# A nanobody against a putative 8-oxo-dGTP diphosphatase

The surface covered by this nanobody spanned several strands, their adjoining loops and the end of a helix on a putative 8-oxo-dGTP diphosphatase from Actinomycetes. All structures and binding outcomes here were computed, and none came from an assay.

Target sequence: MQTNPGCVAVILTSRQEIILQHRDDKPEICWPGYWSLPGGGAEPGETPMDTVLREIKEETGVVPDEIAEVPVTPYEPAKNPPHVFLGSWDGAEQDLVLGEGQALRLFPMSQLPQKMPPHIRHYIDQLIRGVTES

Starting nanobody: QVQLQESGGGLVQAGGSLRLSCAKSGRTSSINTMGWFRQAPGKEREFVAAIIMFVGFTNYADSVKGRFTILRDKGMNTAYLQMNSLEPEDTAVYYCAAGPYLSDDPEDFDFWGQGTQVTVSS

A model of the two together, with the target as the first chain:
């Protein structure tokens, strides 16, 4: 059975920080207690942009200053990745509004948390991997 | 369709400075990164610097760190390369590039300028 892929957003500040959401510890959800990107699934009639903007606003209170979809390669072979968006926002951590999960944090890109789903880390690394040493 | 136009190249003595500009025009929703590559005679094109235009994340080749700075304007349509402490080995045609990723790989850049010559005399 094929389902529509969801959307996730990599939202960065000019201070080189990323918005991450601490997922609830509930055993019935995927990746309980991990840090992940804001995002979610489409509602009827939404484009991927409609979906990601709605989910960002609901989960974090953020309206990005700029946002665009970016191509990614799948983390898992033979599966379509989610729609991944790159966005900018220059608010402060205290301006975030927790709508889902345990917490919202701005993490310096140099200090990403270790408890992050591997596919989420894959997408983040792909967008900025060019900054790593070769 | 995106078009890139470089300017600012020229002749400069070693130790001098130049500032290259690259203006991006046209429309595409997925092009968030601008960068600079260079090609010296008889050599392959090499990465110099790149920047994510939305947020200002940068990457530099080791050979230019501390001497070159990539910058963006507030309109997010122009990238600059400030080149200080120029050496004769910096002599090359400098190409502006644009693509979706912050990357040092030319295959990750979808659009390219025509190039501008920088010549550093000893």
């Amino acid at each position: 059975m094929q389902t529509n892929p969801g959307c996730v957003a990599v939202i960065l500040t000019s201070r080189q920080e990323i918005i991450l959401q601490h997922r609830d510890d509930k055993p019935e959800i995927c990746w309980p207690g991990y840090w992940s990107l804001p995002g979610g699934g489409a509602e009827p009639g939404e484009t991927p942009m409609d979906t990601v903007l709605r989910e960002i606003k609901e989960e974090t209170g953020v309206v990005p200053d700029e946002i665009a979809e970016v191509p990614v390669t799948p983390y898992e072979p033979a599966k379509n990745p989610p729609h991944v968006f790159l966005g900018s926002w220059d608010g402060a951590e205290q301006d975030l509004v927790l709508g889902e999960g345990q917490a919202l944090r701005l993490f310096p890109m140099s200090q990403l948390p270790q408890k992050m789903p591997p596919h989420i880390r894959h997408y983040i690394d792909q967008l900025i991997r060019g900054v790593t040493e070769s | 369709q995106v078009q890139l136009q470089e300017s600012g190249g020229g002749l400069v003595q070693a130790g001098g400075s130049l500032r290259l500009s690259c203006a991006k025009s046209g429309r595409t929703s997925s092009i968030n990164t601008m960068g600079w590559f260079r090609q010296a005679p008889g050599k392959e094109r090499e990465f110099v610097a790149a920047i994510i235009m939305f947020v200002g994340f940068t990457n530099y080749a080791d050979s230019v760190k501390g001497r070159f700075t990539i910058l963006r304007d507030k309109g997010m349509n122009t990238a600059y390369l400030q080149m200080n402490s120029l050496e004769p080995e910096d002599t090359a045609v400098y190409y502006c590039a644009a693509g979706p990723y912050l990357s040092d790989d030319p295959e990750d850049f979808d659009f390219w300028g025509q190039g501008t010559q920088v010549t550093v005399s000893s």

Numbering runs sequentially along each chain, without an antibody scheme. Each variant was built from the best design so far and compared with it.

## CDR2 and the surrounding loops

The F57I variant was predicted to bind the target better. In the binder's CDR2, Phe57 had rested against target Leu12, Gln16, Met109 and Ile128, and isoleucine kept all but Ile128. A smaller aliphatic side chain apparently suited this largely nonpolar patch. The edit was kept.

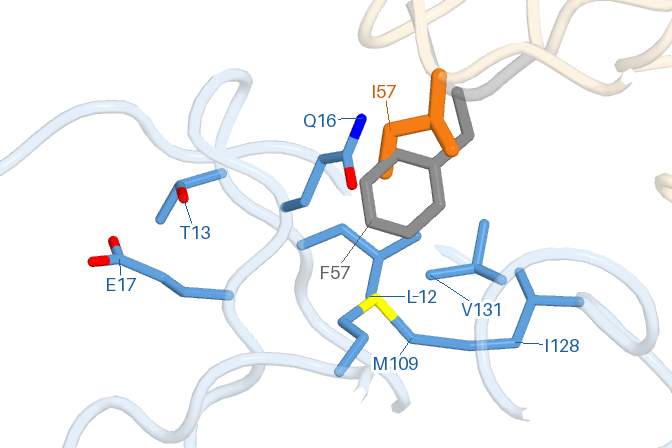
F57I near target Leu12, Gln16, Met109 and Ile128, with the old side chain gray, the new one orange and target residues blue. Throughout, dashed lines are the polar contacts of just the one model drawn; the text follows the consensus of the predictions, so the two can differ.

In the model, E107S rendered the binder stickier toward the target. Neither residue at this CDR3 position made steady contact, and binder Lys74 lost a salt bridge to target Glu66, so the contacts did not explain the gain. Ser107 was carried forward.

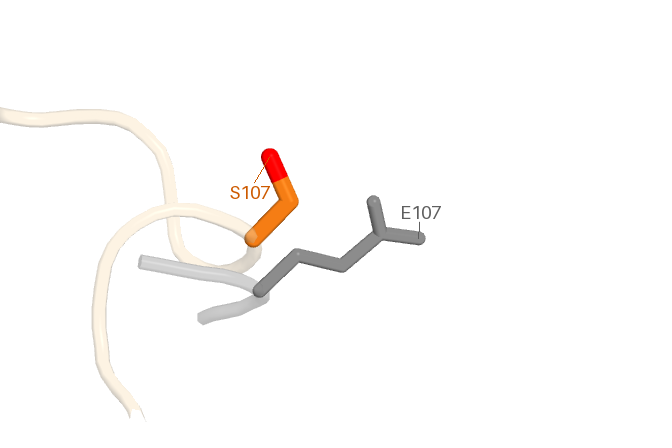
E107S, with no target residue close enough to draw.

Per the model, S30P, I57V and L102V together probably lowered affinity sharply. Binder Ser30 had grazed target Glu69 to Pro71, Ile57 had covered the Leu12 patch, and Leu102 had formed a backbone hydrogen bond with target Leu127 while touching Ile128 and Val131. The variant could not be placed reliably, so no single edit could be blamed, and all were dropped.

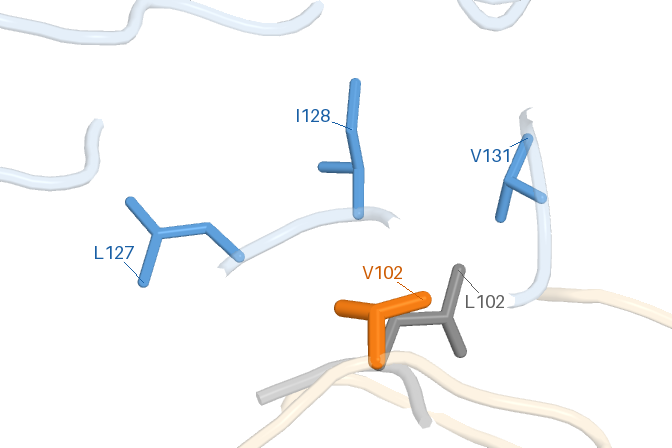
L102V beside target Leu127, Ile128 and Val131.

## CDR3 and the target helix

The D108F variant was predicted to bind far worse. Asp108 in CDR3 had formed a salt bridge with Arg129 on the target helix, whereas phenylalanine found no steady partner. Binder Val55 also lost contact with target Thr13. Removing the charge pair was a likely cause, and Asp108 stayed.

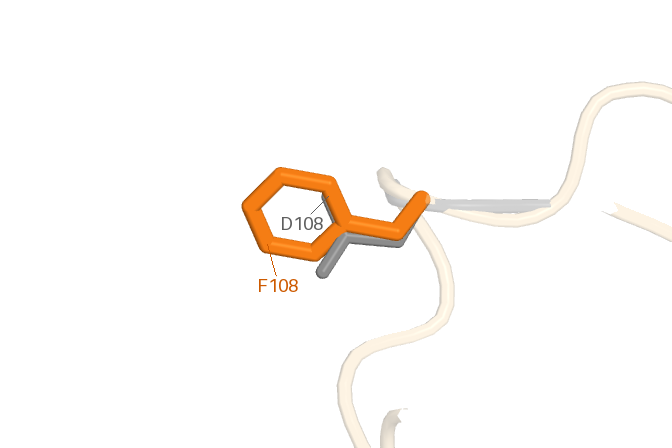
D108F, with the old binder laid onto the new pose and no target residue within drawing range.

Y101D left the modelled binder much less sticky. Tyr101 in CDR3 had lain against target Pro71, Gln126 and Leu127, hydrogen bonding to Gln126 and the Pro71 backbone. The aspartate variant had no dependable pose, plausibly because a short, charged side chain could not bridge loop and helix as the ring had. Tyr101 was retained.

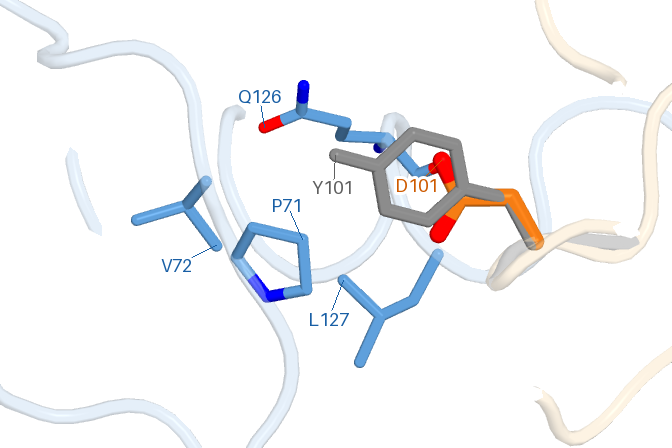
Y101D laid onto the earlier design's pose, near target Pro71, Val72, Gln126 and Leu127.

## The strand face and the CDR3 loop

Per the model, T28S, F54M and D105E together probably boosted affinity. Phe54 in CDR2 had covered target Glu66, Leu86, Gly87 and Ser88, and methionine kept these while adding Ile67, perhaps because its flexible chain followed the strands more closely. Binder position 28 still had no steady contact, and position 105 still only brushed target Arg129. All three edits were kept, though this variant could not separate their effects.

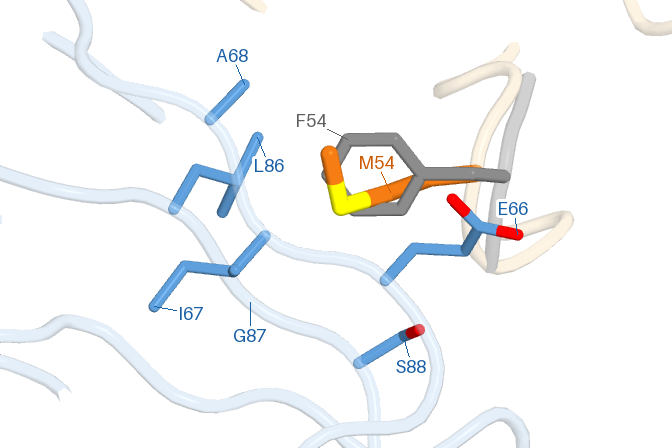
F54M against target Glu66, Ile67, Ala68, Leu86, Gly87 and Ser88.

The D104S variant was expected to bind about equally well. Neither aspartate nor serine at this CDR3 position engaged the target steadily, which fitted the neutral result. Binder Met76 gained a contact with target Glu66 without evident benefit, and the edit was not adopted.

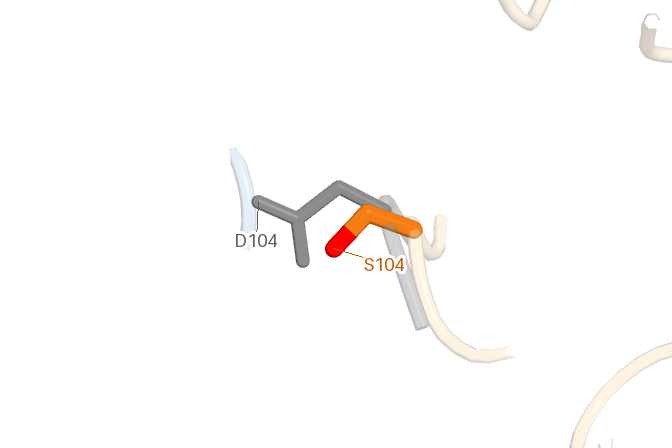
D104S, with no target residue near enough to show.

Together, T58R, Y101F and L102V made the binder far less sticky in the model. Lacking the hydroxyl, binder Phe101 made neither of tyrosine's hydrogen bonds and touched only target Gln126. Val102 merely skimmed the helix, where Leu102 had made backbone hydrogen bonds with target Leu127 and Gly130. Binder position 58 stayed marginal, near target Gln16.

Other contacts moved too, with binder Pro100 leaving target Pro71 and Met54 trading target Ser88 for Ala68. The lost hydrogen bonds offered a likely explanation, although no edit was isolated. The set was discarded.

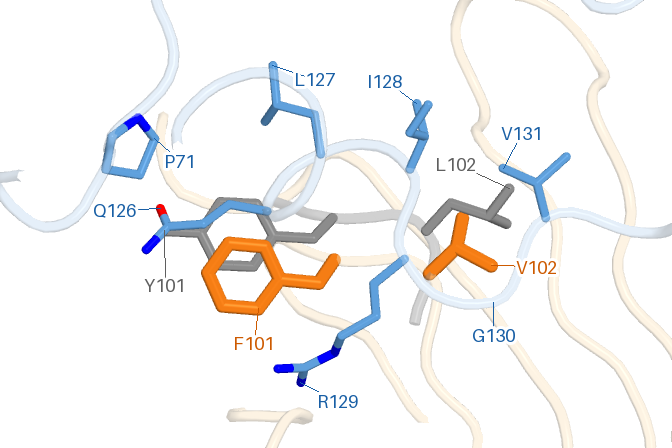
L102V and Y101F beside target Pro71 and the helix from Gln126 to Val131.

## CDR1 and the central contacts

Per the model, I31D probably lowered affinity a great deal. Neither side chain at this CDR1 position had a steady target partner, but binder Asn32 lost target Leu86 and binder Val55 lost Thr13. Any effect seemed indirect, possibly through loop shape, and the variant was set aside.

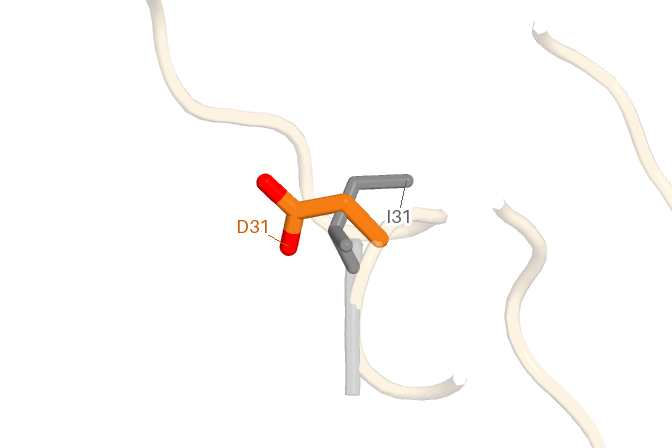
I31D, with no target residue close enough to draw.

The variant with M54H, Y101H and L102Y was predicted to bind far worse. It yielded no trustworthy pose, whereas binder Met54 had covered the target strands and Tyr101 and Leu102 had held the helix. Altering both regions at once may have removed too much support, and none of the edits was kept.

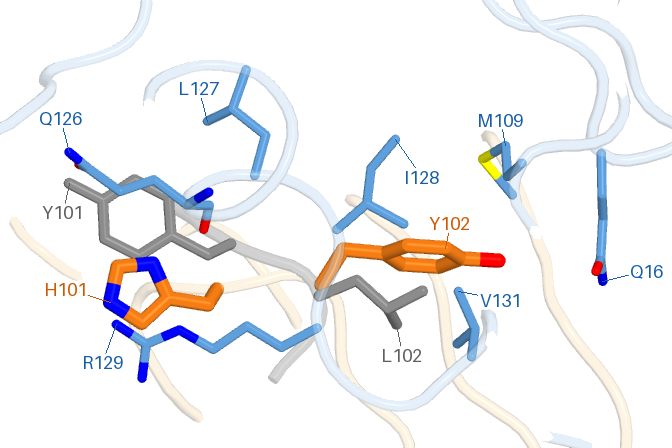
L102Y and Y101H among target Gln16, Met109, Gln126, Leu127 and Arg129.

In the model, I31D, T33V and P106L together rendered the binder stickier. None of these CDR1 and CDR3 positions contacted the target steadily before or after. Framework Met76 gained target Glu66, but that had also happened with the neutral D104S, so the contacts left the gain unexplained. Since I31D alone had fared badly, one or both companion edits apparently offset it or changed its effect. All three were carried forward.

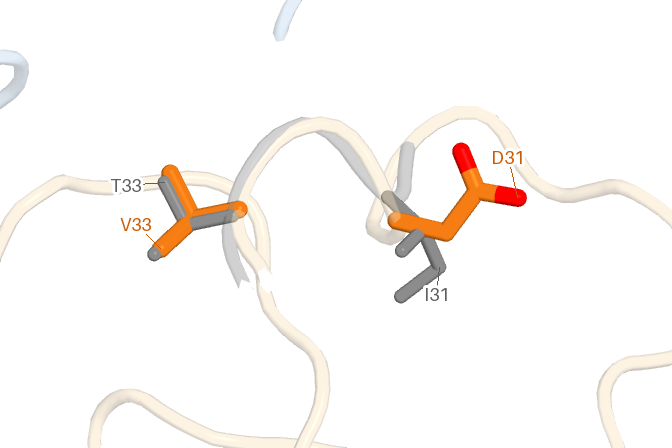
I31D and T33V, with no target residue within drawing range.

## Across the helix and strands

Per the model, T58S, Y101H and L102I probably cut affinity steeply. Binder His101 kept the hydrogen bond to the target's Pro71 backbone but lost the packing there and the hydrogen bond to Gln126. Ile102 leaned on target Ile128 and Val131 without leucine's backbone hydrogen bonds, while binder position 58 had no steady contact either way.

Elsewhere, binder Ile57 gained target Val131, while Asn32 and Val55 lost target Leu86 and Thr13, respectively. Isoleucine, like valine, branches close to the backbone, which may have hindered pairing with the helix end, though His101 could equally have been responsible. The edits were dropped.

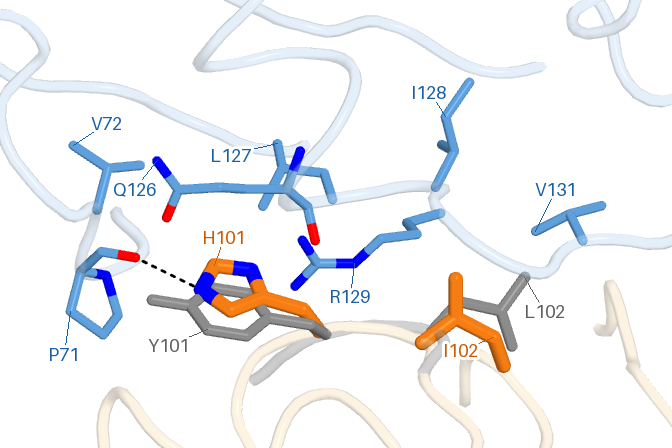
Y101H and L102I near target Pro71, Gln126, Leu127, Ile128 and Val131.

The variant with I52Q, M54F and L102F was predicted to bind much worse, and its pose shifted. Binder Phe54 sat on target Val70, away from methionine's patch, and Val55 moved from target Leu12 and Thr13 to Glu66, Ile67 and Leu86. Gln52 pressed on target Leu86, which Ile52 had only grazed. Phe102 reached target Leu12 and Gln16, keeping the backbone bond to Leu127 but losing that to Gly130. The new contacts seemed a poor exchange for the old, and the set was rejected.

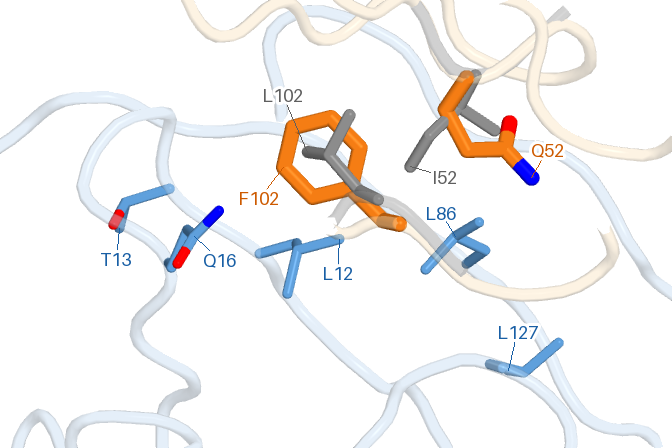
L102F and I52Q, with the old binder laid onto the new pose, near target Leu12, Gln16, Leu86 and Leu127.

M54F alone made the modelled binder far less sticky. Phenylalanine retained target Glu66, Leu86, Gly87 and Ser88 but lost Ile67, and binder Asn32 came off target Leu86. This reversal isolated position 54 and supported the idea that a flexible chain fitted the strands better than a rigid ring. Met54 stayed.

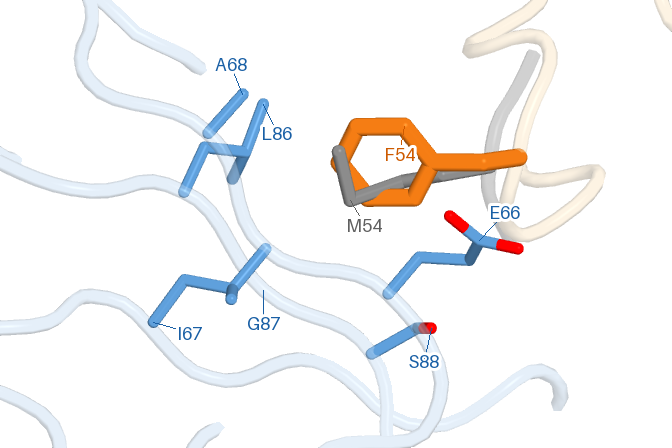
M54F against target Glu66 to Ala68 and Leu86 to Ser88.

Per the model, Y101D, now made on the updated design, probably lowered affinity greatly. Aspartate touched target Gln126 and Leu127 and gained a salt bridge with Arg129, but lost tyrosine's hydrogen bonds and its contact with Pro71. Binder Asn32 and Val55 also lost target Leu86 and Thr13, respectively. The new charge pair apparently could not compensate, and the edit was dropped.

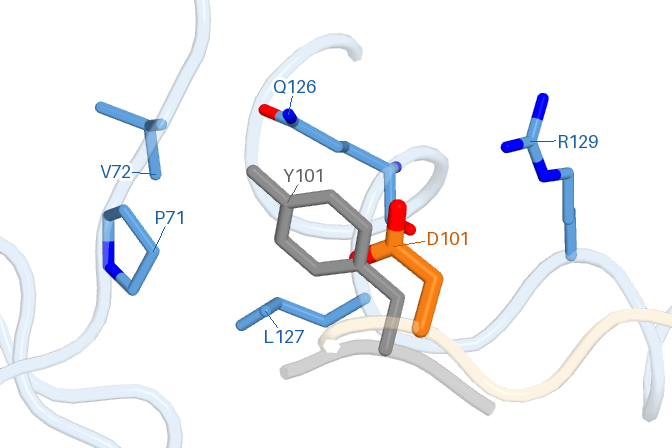
Y101D near target Pro71, Val72, Gln126, Leu127 and Arg129.

## The whole interface

The best design overall carried T28S, I31D, T33V, F54M, F57I, D105E, P106L and E107S. It was predicted to bind far better than the starting nanobody, with a confidently modelled interface.

Final nanobody: QVQLQESGGGLVQAGGSLRLSCAKSGRSSSDNVMGWFRQAPGKEREFVAAIIMMVGITNYADSVKGRFTILRDKGMNTAYLQMNSLEPEDTAVYYCAAGPYLSDELSDFDFWGQGTQVTVSS

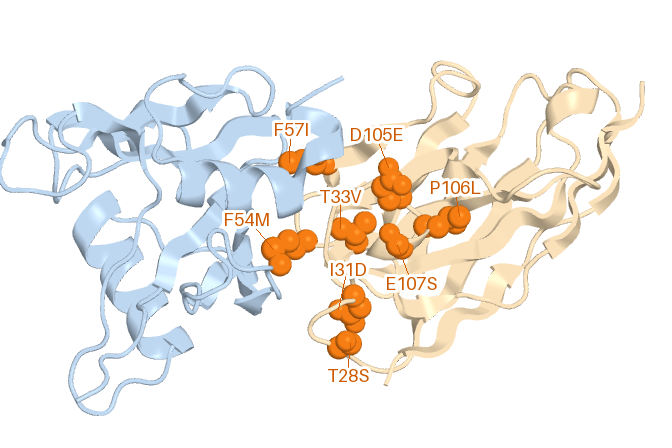
The final complex, with the target pale blue, the binder pale orange and side chains that differ from the start as orange spheres.

On the target strands, the predictions favored nonaromatic, hydrophobic side chains in CDR2. Binder Met54 lay across target Ile67 and Leu86, and Ile57 against target Leu12 and Met109, each outperforming phenylalanine, with the unedited Val55 alongside.

At the helix, they favored binder Tyr101, whose ring and hydrogen bonds linked target Pro71 and Gln126, and an acidic Asp108 facing target Arg129. They also favored keeping Leu102, with its backbone bonded to target Leu127 and Gly130, although it was never edited alone.

The changes to avoid, by these predictions, were a ring at binder position 54, replacement of Tyr101 or Leu102, and loss of the charge at 108. Positions without steady target contact also mattered, in ways the contacts did not explain, so such edits were best judged in combination as well as singly.